# Side-chain substitutions in a minibinder against D,D-heptose 1,7-bisphosphate phosphatase

The starting design is an 86-residue, largely helical minibinder that finds no well-defined position on its target, D,D-heptose 1,7-bisphosphate phosphatase from Alteromonadales. All structures here are computed, and every effect on binding is a prediction rather than a measurement.

Target sequence, possibly one domain of the enzyme: MPSLKPAVFLDRDGVINRDTGYTHKLDELEILAGVAAGCRQLIAAGFELIIVTNQSGIARGLYNEHDYQQFSTELLRQLNLQKVHFLAVYFCPHHKEGEIASYRQECYCRKPQPGMLLRAASEHPIDLTQSYIIGDRPSDLEAGENAGLKANVLIETGKTITAEGQAKADYVAANFVAATEWILTDFNSR

Starting binder: QIIFNLDDEEFKEFAKYFVTLFRSFQRRIEELKKSGEKLSEKEKRKLRRRFKSIKRYYDQLYNQGIKPFTKEYKKLKKLLEKLLKR

Folding the sequences together gives this model.
């Protein structure tokens, strides 16, 4: 039986890259400061990194899966050049109010539902109880809570922080490096 | 609450998600039982929310005619209730 490893689940937009609103164009791709360095620290500490992203722009007809995949491939390529490797990438293309019929649905994968996190743990040897999420929205933190993560970190580099987000967060981080440092401290404490 | 309509393959995946969530929660509850430590109000709130999520999945399986882990589910609920009073 493979031993379970801790993971850090990462929202994409506003956490890894700049959120430009339904971000999908290659000329919009901007990796945020400190992300590569923070990811390397987490990897060196033994964490797996997993992206879990809501992409309702697909359901809304603003871009398609091909556009998403082109952006995702280039993002991963740039991070790989900086020695950052992700165990997996999960996305949810659905929305109940979507314009595109094949994506218009209530689903289990769209955050705050925990489906992408639970799928990661069903497909990989991940210990959810030793794992974290970094997100910029209350729904990211709620997905982590619904999946039973050790702690949920709210980051200030994306959406404006709300009272709901602060109440759901175990830590509010100014940037990615601060989030990773808090996670490493929390993980090693008893 | 909108109930998911699942075909056989989607149902199998959903059941795997339930098992994953249920087993991780069981492990956490057993750890807390063994430790004997008093829980903060924040920790209690987190446990309640996790169980609420488990209950939603359990109820969906139940509505599809499947009652996996019924005895274990009831036992886990009782253990949680005891921990929340501590």
């Amino acid at each position: 039986m493979p031993s379970l490893k801790p993971a850090v689940f990462l929202d994409r937009d506003g956490v890894i890259n700049r959120d430009t609103g339904y971000t999908h164009k290659l000329d919009e791709l901007e990796i945020l400061a400190g992300v590569a360095a923070g990811c390397r620290q987490l990897i060196a500490a033994g964490f797996e990194l997993i992206i879990v992203t809501n992409q309702s722009g697909i359901a809304r007809g603003l871009y398609n899966e091909h556009d998403y995949q082109q952006f995702s491939t280039e993002l991963l390529r740039q991070l790989n050049l900086q020695k950052v490797h992700f165990l997996a990438v999960y996305f949810c293309p659905h929305h109940k109010e979507g314009e595109i019929a094949s994506y218009r649905q209530e689903c289990y994968c769209r955050k705050p539902q925990p489906g992408m996190l639970l799928r990661a743990a069903s497909e990989h040897p991940i210990d959810l109880t030793q794992s974290y999420i970094i997100g910029d929205r209350p729904s990211d933190l709620e997905a982590g809570e619904n999946a039973g993560l050790k702690a949920n970190v709210l980051i200030e580099t994306g959406k404006t922080i709300t009272a709901e987000g602060q109440a759901k967060a175990d830590y509010v981080a100014a940037n990615f490096v601060a989030a990773t440092e808090w996670i490493l401290t929390d993980f090693n404490s008893r | 609450q909108i109930i998911f309509n699942l075909d056989d393959e989607e149902f199998k995946e959903f059941a795997k998600y339930f098992v994953t969530l249920f087993r991780s929660f069981q492990r956490r509850i057993e750890e807390l039982k063994k430790s004997g430590e008093k829980l903060s109000e924040k920790e209690k709130r987190k446990l309640r929310r996790r169980f609420k999520s488990i209950k939603r999945y359990y109820d969906q399986l139940y509505n599809q005619g499947i009652k996996p882990f019924t005895k274990e589910y009831k036992k886990l609920k009782k253990l949680l209730e005891k921990l929340l009073k501590r």

Each variant is built from, and compared with, the current lead, meaning the best design so far.

## F4L/L21K

F4L/L21K likely disfavors complex formation. The binder trades an aromatic loop residue, Phe4, for a smaller leucine and gains a charge in place of Leu21 in helix 1. Neither design docks reliably, so contacts cannot explain the difference.

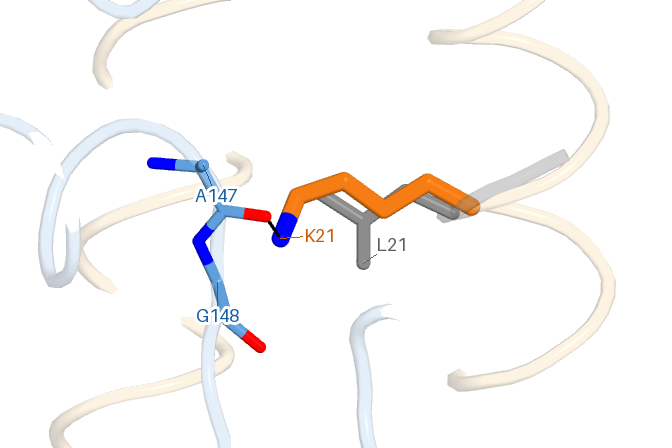
L21K near target Ala147 and Gly148, with the earlier binder overlaid on the variant's pose; close-ups show old side chains in gray, new ones in orange and target residues in blue. Throughout, dashed lines are the polar contacts of just the one model drawn; the discussion ignores those that don't recur across predictions.

## S53L/Y57M

When S53L/Y57M is modeled, the stability of the complex is about unchanged. Both substitutions replace hydroxyl-bearing side chains in helix 2 with nonpolar ones, yet the binder's placement remains uncertain.

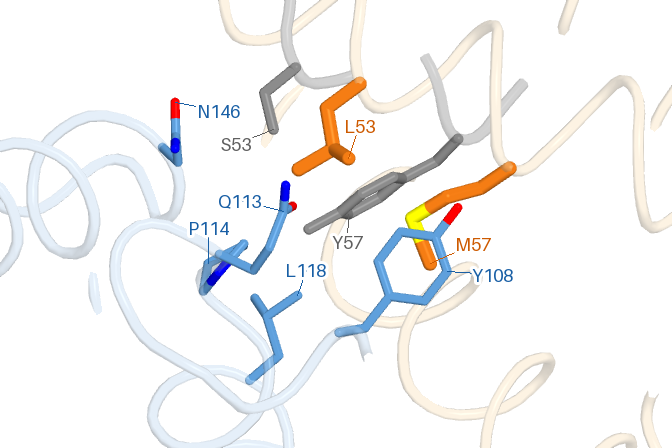
S53L and Y57M with target Tyr108, Gln113, Pro114, Leu118 and Asn146.

## R27A/Y57H

For R27A/Y57H, predicted binding is weakened relative to the current lead. Helix 1 loses a long, positive side chain, and helix 2 receives a smaller, more polar ring. Without a dependable pose, neither change can be tied to a lost interaction.

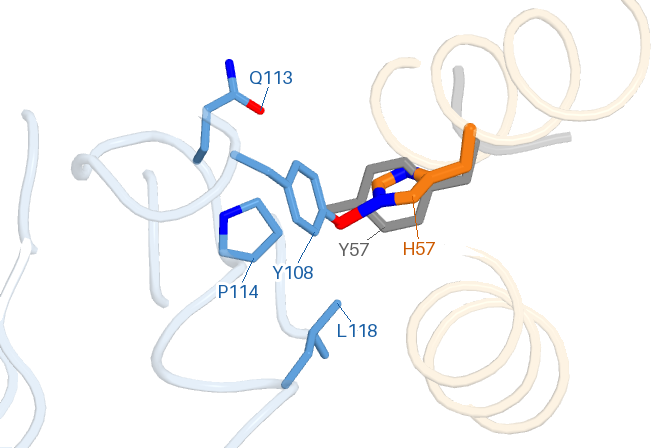
Y57H with target Tyr108, Gln113, Pro114 and Leu118.

## L21E

The L21E variant is expected to bind less tightly than the current lead. No reliable contacts are available to say why. However, both charged replacements of binder Leu21 occur in poorer variants, suggesting that this position prefers a nonpolar side chain.

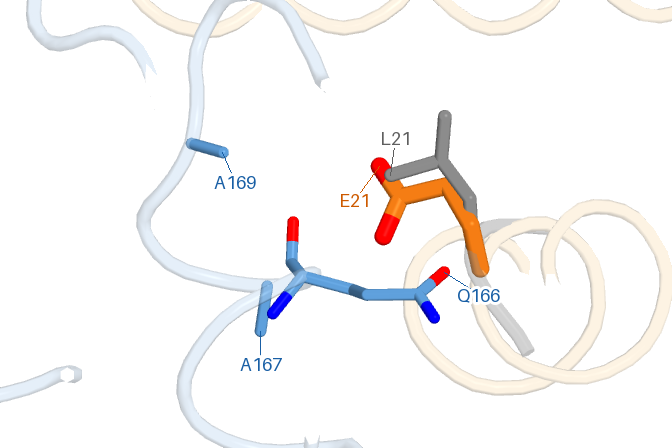
L21E near target Gln166, Ala167 and Ala169, with the earlier binder overlaid on the variant's pose.

## F14Q/S24Y

F14Q/S24Y likely works against complex formation. Helix 1 exchanges an aromatic ring for a polar amide at position 14 and gains a bulky ring at position 24. Docking stays ambiguous, and the two effects cannot be separated.

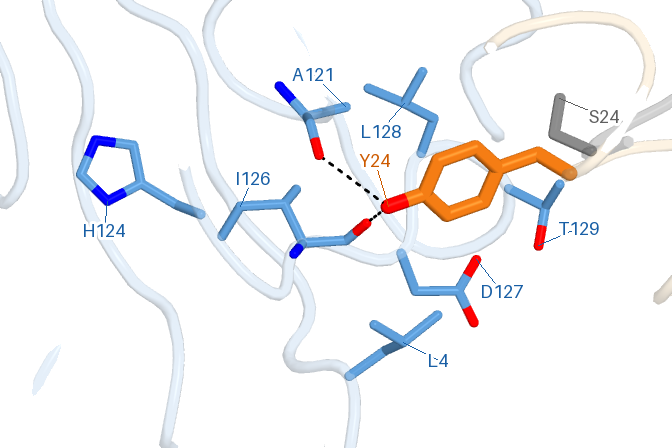
S24Y with target Leu4, Ala121, His124, Ile126, Asp127, Leu128 and Thr129.

## R50K/S53N

Modeling R50K/S53N destabilizes the complex. These helix 2 substitutions preserve the charge at position 50 and the polarity at position 53 while altering their shapes. There is again no settled interface to interpret.

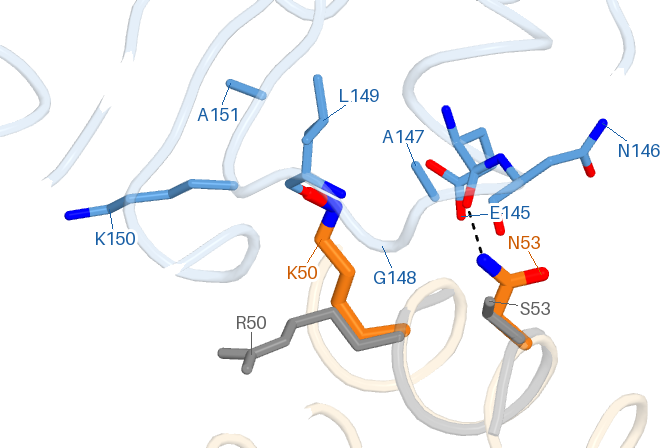
R50K and S53N beside target residues Glu145 through Ala151, with the earlier binder overlaid on the variant's pose.

## R50K

With R50K alone, predicted binding is also weakened. Lysine keeps arginine's charge but lacks its flat guanidinium group. The uncertain pose leaves the cause open, but this substitution could account for the preceding result without any harm from S53N.

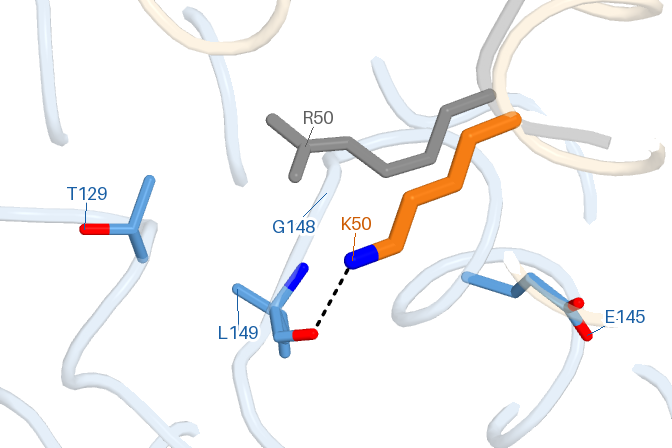
R50K with target Thr129, Glu145, Gly148 and Leu149.

## F14Q/R49Y

The F14Q/R49Y variant is predicted to hold the target less tightly than the current lead. It removes a ring from helix 1 and a positive charge from helix 2, and it has no reliable pose. F14Q now appears in two poorer variants, which makes it suspect, although it has not been tested alone.

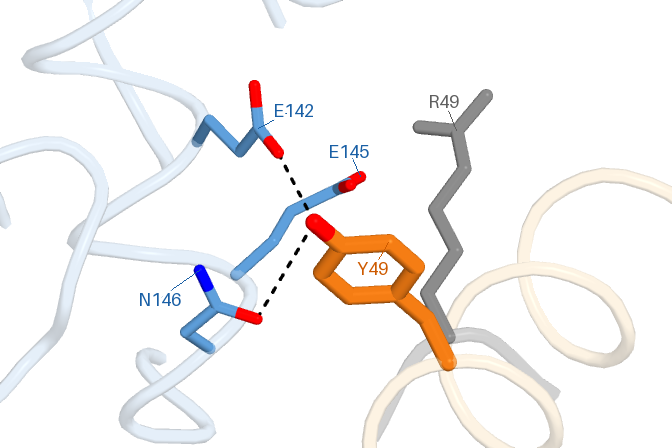
R49Y with target Glu142, Glu145 and Asn146.

## I2L/Y57H

I2L/Y57H likely leaves complex formation about the same. It pairs an exchange of isomers in the binder's N-terminal loop with the histidine tried earlier, and placement is still unresolved. The contrast with R27A/Y57H hints that losing Arg27 is the costly change there, unless I2L compensates here. The starting design remains the current lead.

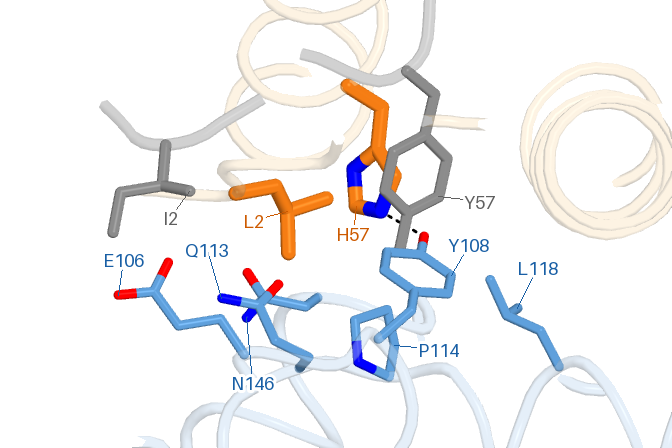
I2L and Y57H with target Glu106, Tyr108, Gln113, Pro114, Leu118 and Asn146.

## Y17L

When Y17L is modeled, the complex is greatly stabilized. With Tyr17 in helix 1, the binder has no defined pose. With Leu17 it has one, and the new side chain rests against target Tyr108 and Leu118.

A plausible inference is that compact, nonpolar leucine fits between these residues, whereas tyrosine is too long or brings a hydroxyl that is costly to bury. Because this substitution is made alone, the gain can be assigned to it. The variant becomes the current lead.

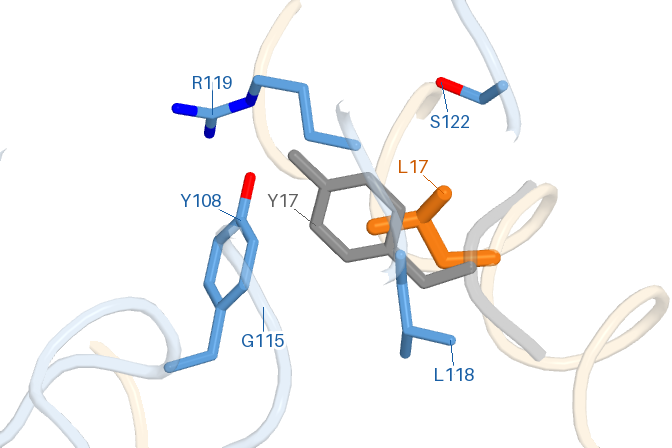
Y17L with target Tyr108, Gly115, Leu118, Arg119 and Ser122.

## E31Q/R50H

For E31Q/R50H, predicted binding is greatly improved relative to the current lead. Binder position 31, in helix 1, makes no persistent target contact as either glutamate or glutamine. In helix 2, Arg50 lies against target Asn146 and Gly148, while His50 retains only the Gly148 contact.

The added contacts lie along helix 1: binder Leu17 reaches target Arg119, Thr20 meets Ala121, and Leu21 meets Ala147. Meanwhile, binder Lys46 stops packing against target Glu145.

Glycine has no side chain, so a short, flat histidine may lie close to the backbone there and let helix 1 settle. The long, flexible lysine tried earlier would offer no such advantage. Neutralizing Glu31 could also contribute, so the credit belongs to the pair, and both are carried forward.

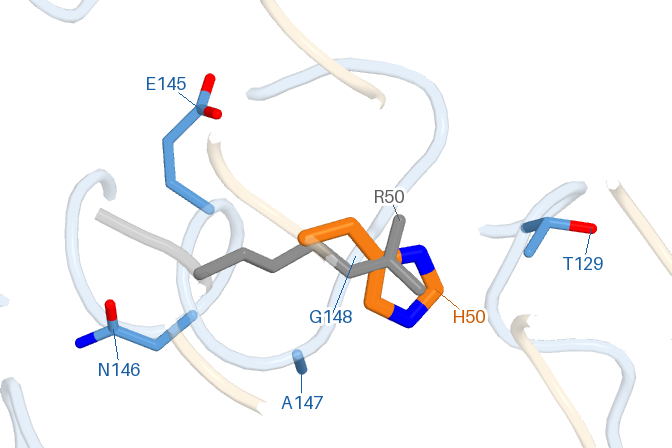
R50H with target Thr129, Glu145, Asn146, Ala147 and Gly148.

## I2P/R49K

The I2P/R49K variant is expected to bind more tightly than the current lead. Neither Ile2 nor Pro2 in the binder's loop maintains contact with the target. In helix 2, Arg49 packs against target Glu145 and forms a salt bridge with it, whereas Lys49 keeps only the packing.

Losing a salt bridge does not explain a gain. Proline may restrain the loop, and exposed salt bridges often contribute little, but neither idea is tested separately. The current lead takes on both substitutions.

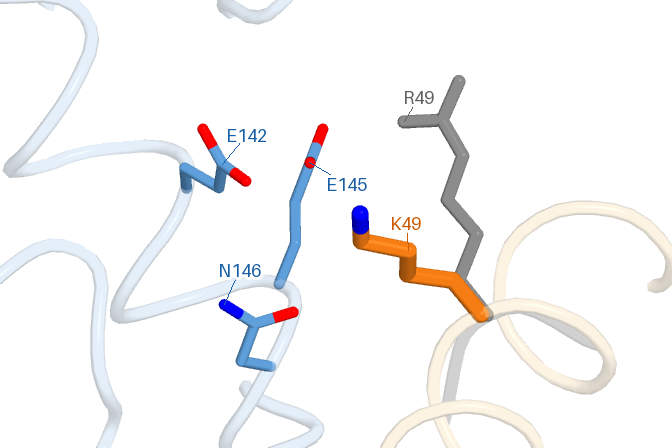
R49K with target Glu142, Glu145 and Asn146.

## Q1M/S24T

Q1M/S24T likely has little effect on complex formation. Binder position 1 has no lasting target contact before or after. Ser24 in helix 1 only grazes target Leu128 and Thr129, while Thr24, with its extra methyl group, packs against Leu128.

Elsewhere, binder Arg27 gains a salt bridge to target Asp127, and Thr20 shifts from target Ser122 to Leu118. However, binder Arg28 loses target Thr129, and binder Glu13 approaches the like charge of target Glu123. These changes may roughly cancel, and the pair is not kept.

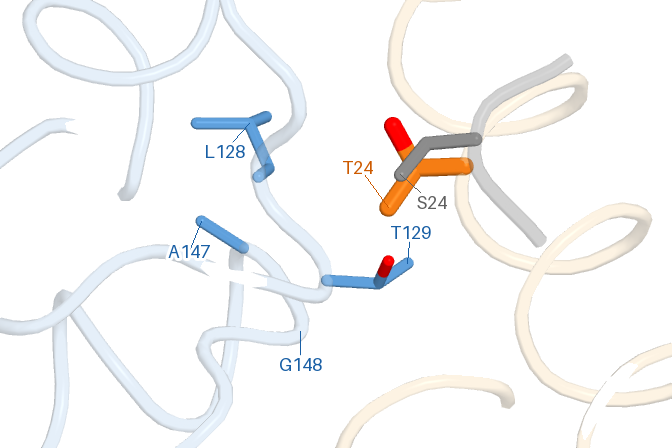
S24T with target Leu128, Thr129, Ala147 and Gly148.

## F4K/T20V

When F4K/T20V is modeled, the complex is destabilized. Binder Phe4 lies against target Glu106, Cys107, Tyr108 and Gln113, but Lys4 holds none of these contacts. Binder Glu10 also loses its backbone hydrogen bond to target Tyr108, and Glu13 loses both its hydrogen bond and its packing with that residue.

In helix 1, Val20 keeps threonine's contacts with target Ala121 and Ser122 and adds Leu118, while binder Tyr57 gains target Pro114. These additions apparently fail to offset the losses around Tyr108, and the current lead is unchanged.

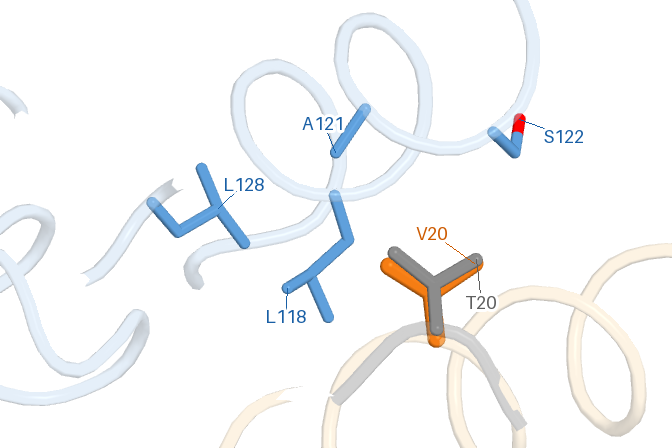
T20V with target Leu118, Ala121, Ser122 and Leu128.

## F4K/L6F

For F4K/L6F, predicted binding is weakened relative to the current lead. Binder Lys4 merely brushes target Glu106 and Tyr108, and Phe6 packs against Tyr108 as Leu6 does. Binder Thr20 gains target Leu118, but Glu10 and Glu13 again lose their hold on Tyr108.

The same losses with two different partner substitutions point to F4K, although it is never isolated. The phenylalanine ring probably anchors the loop and positions the start of helix 1, a role that flexible, charged lysine fills poorly. This pair is also set aside.

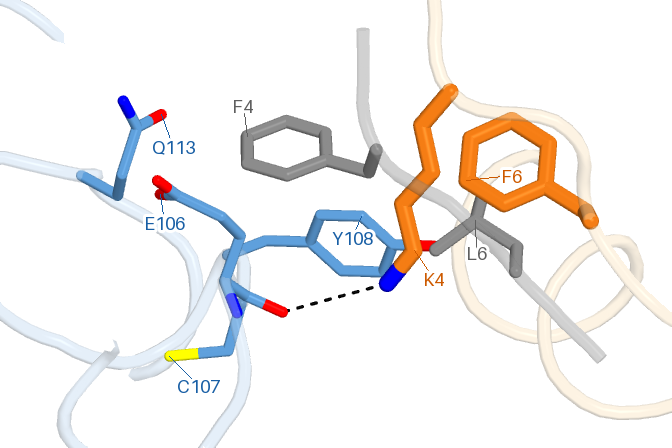
F4K and L6F with target Glu106, Cys107, Tyr108 and Gln113.

## The resulting design

The best design overall carries I2P/Y17L/E31Q/R49K/R50H. It is predicted to bind far better than the starting design, through a confidently modeled interface.

Final binder: QPIFNLDDEEFKEFAKLFVTLFRSFQRRIEQLKKSGEKLSEKEKRKLRKHFKSIKRYYDQLYNQGIKPFTKEYKKLKKLLEKLLKR

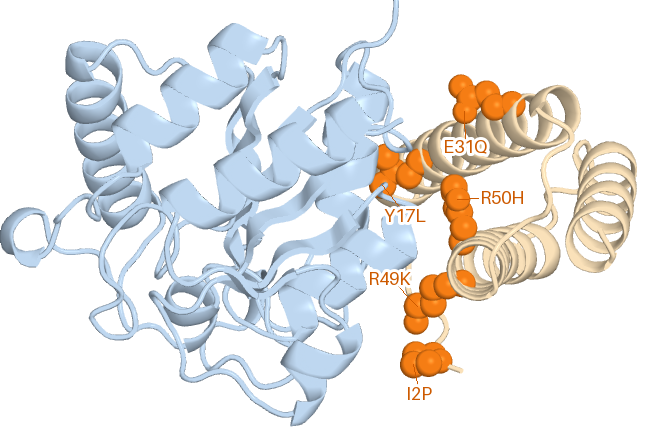
The whole final complex, with the target in pale blue, the binder in pale orange and side chains that differ from the start as orange spheres.

## What the target wants from a binder

The predictions favor a nonpolar core built around target Tyr108 and Leu118. The best-supported choice is leucine rather than tyrosine at binder position 17, where it touches both, along with target Gly115 and Arg119. Binder Phe4, Leu6 and Phe14 gather around Tyr108, while Leu21 and Tyr57 cover Leu118.

Polar residues border this core. Binder Glu10 and Glu13 hydrogen-bond to target Tyr108, and Glu13 pairs with target Arg119. Binder Lys42 and Lys46 form salt bridges with target Asp170, and Ser53 hydrogen-bonds to the backbone of target Asn146. These roles are read from the modeled structure rather than from individual substitutions. Binder His50 against target Gly148 and Lys49 against target Glu145 are favored, though each only as half of a pair.

The predictions argue against charge at binder position 21 and, less directly, against lysine at position 4 or glutamine at position 14. Lysine at position 50 is also disfavored, at least in the starting design. Extra contacts around positions 20 and 24 bring no predicted gain in the combinations tried, so preserving the cluster around target Tyr108 appears to matter more.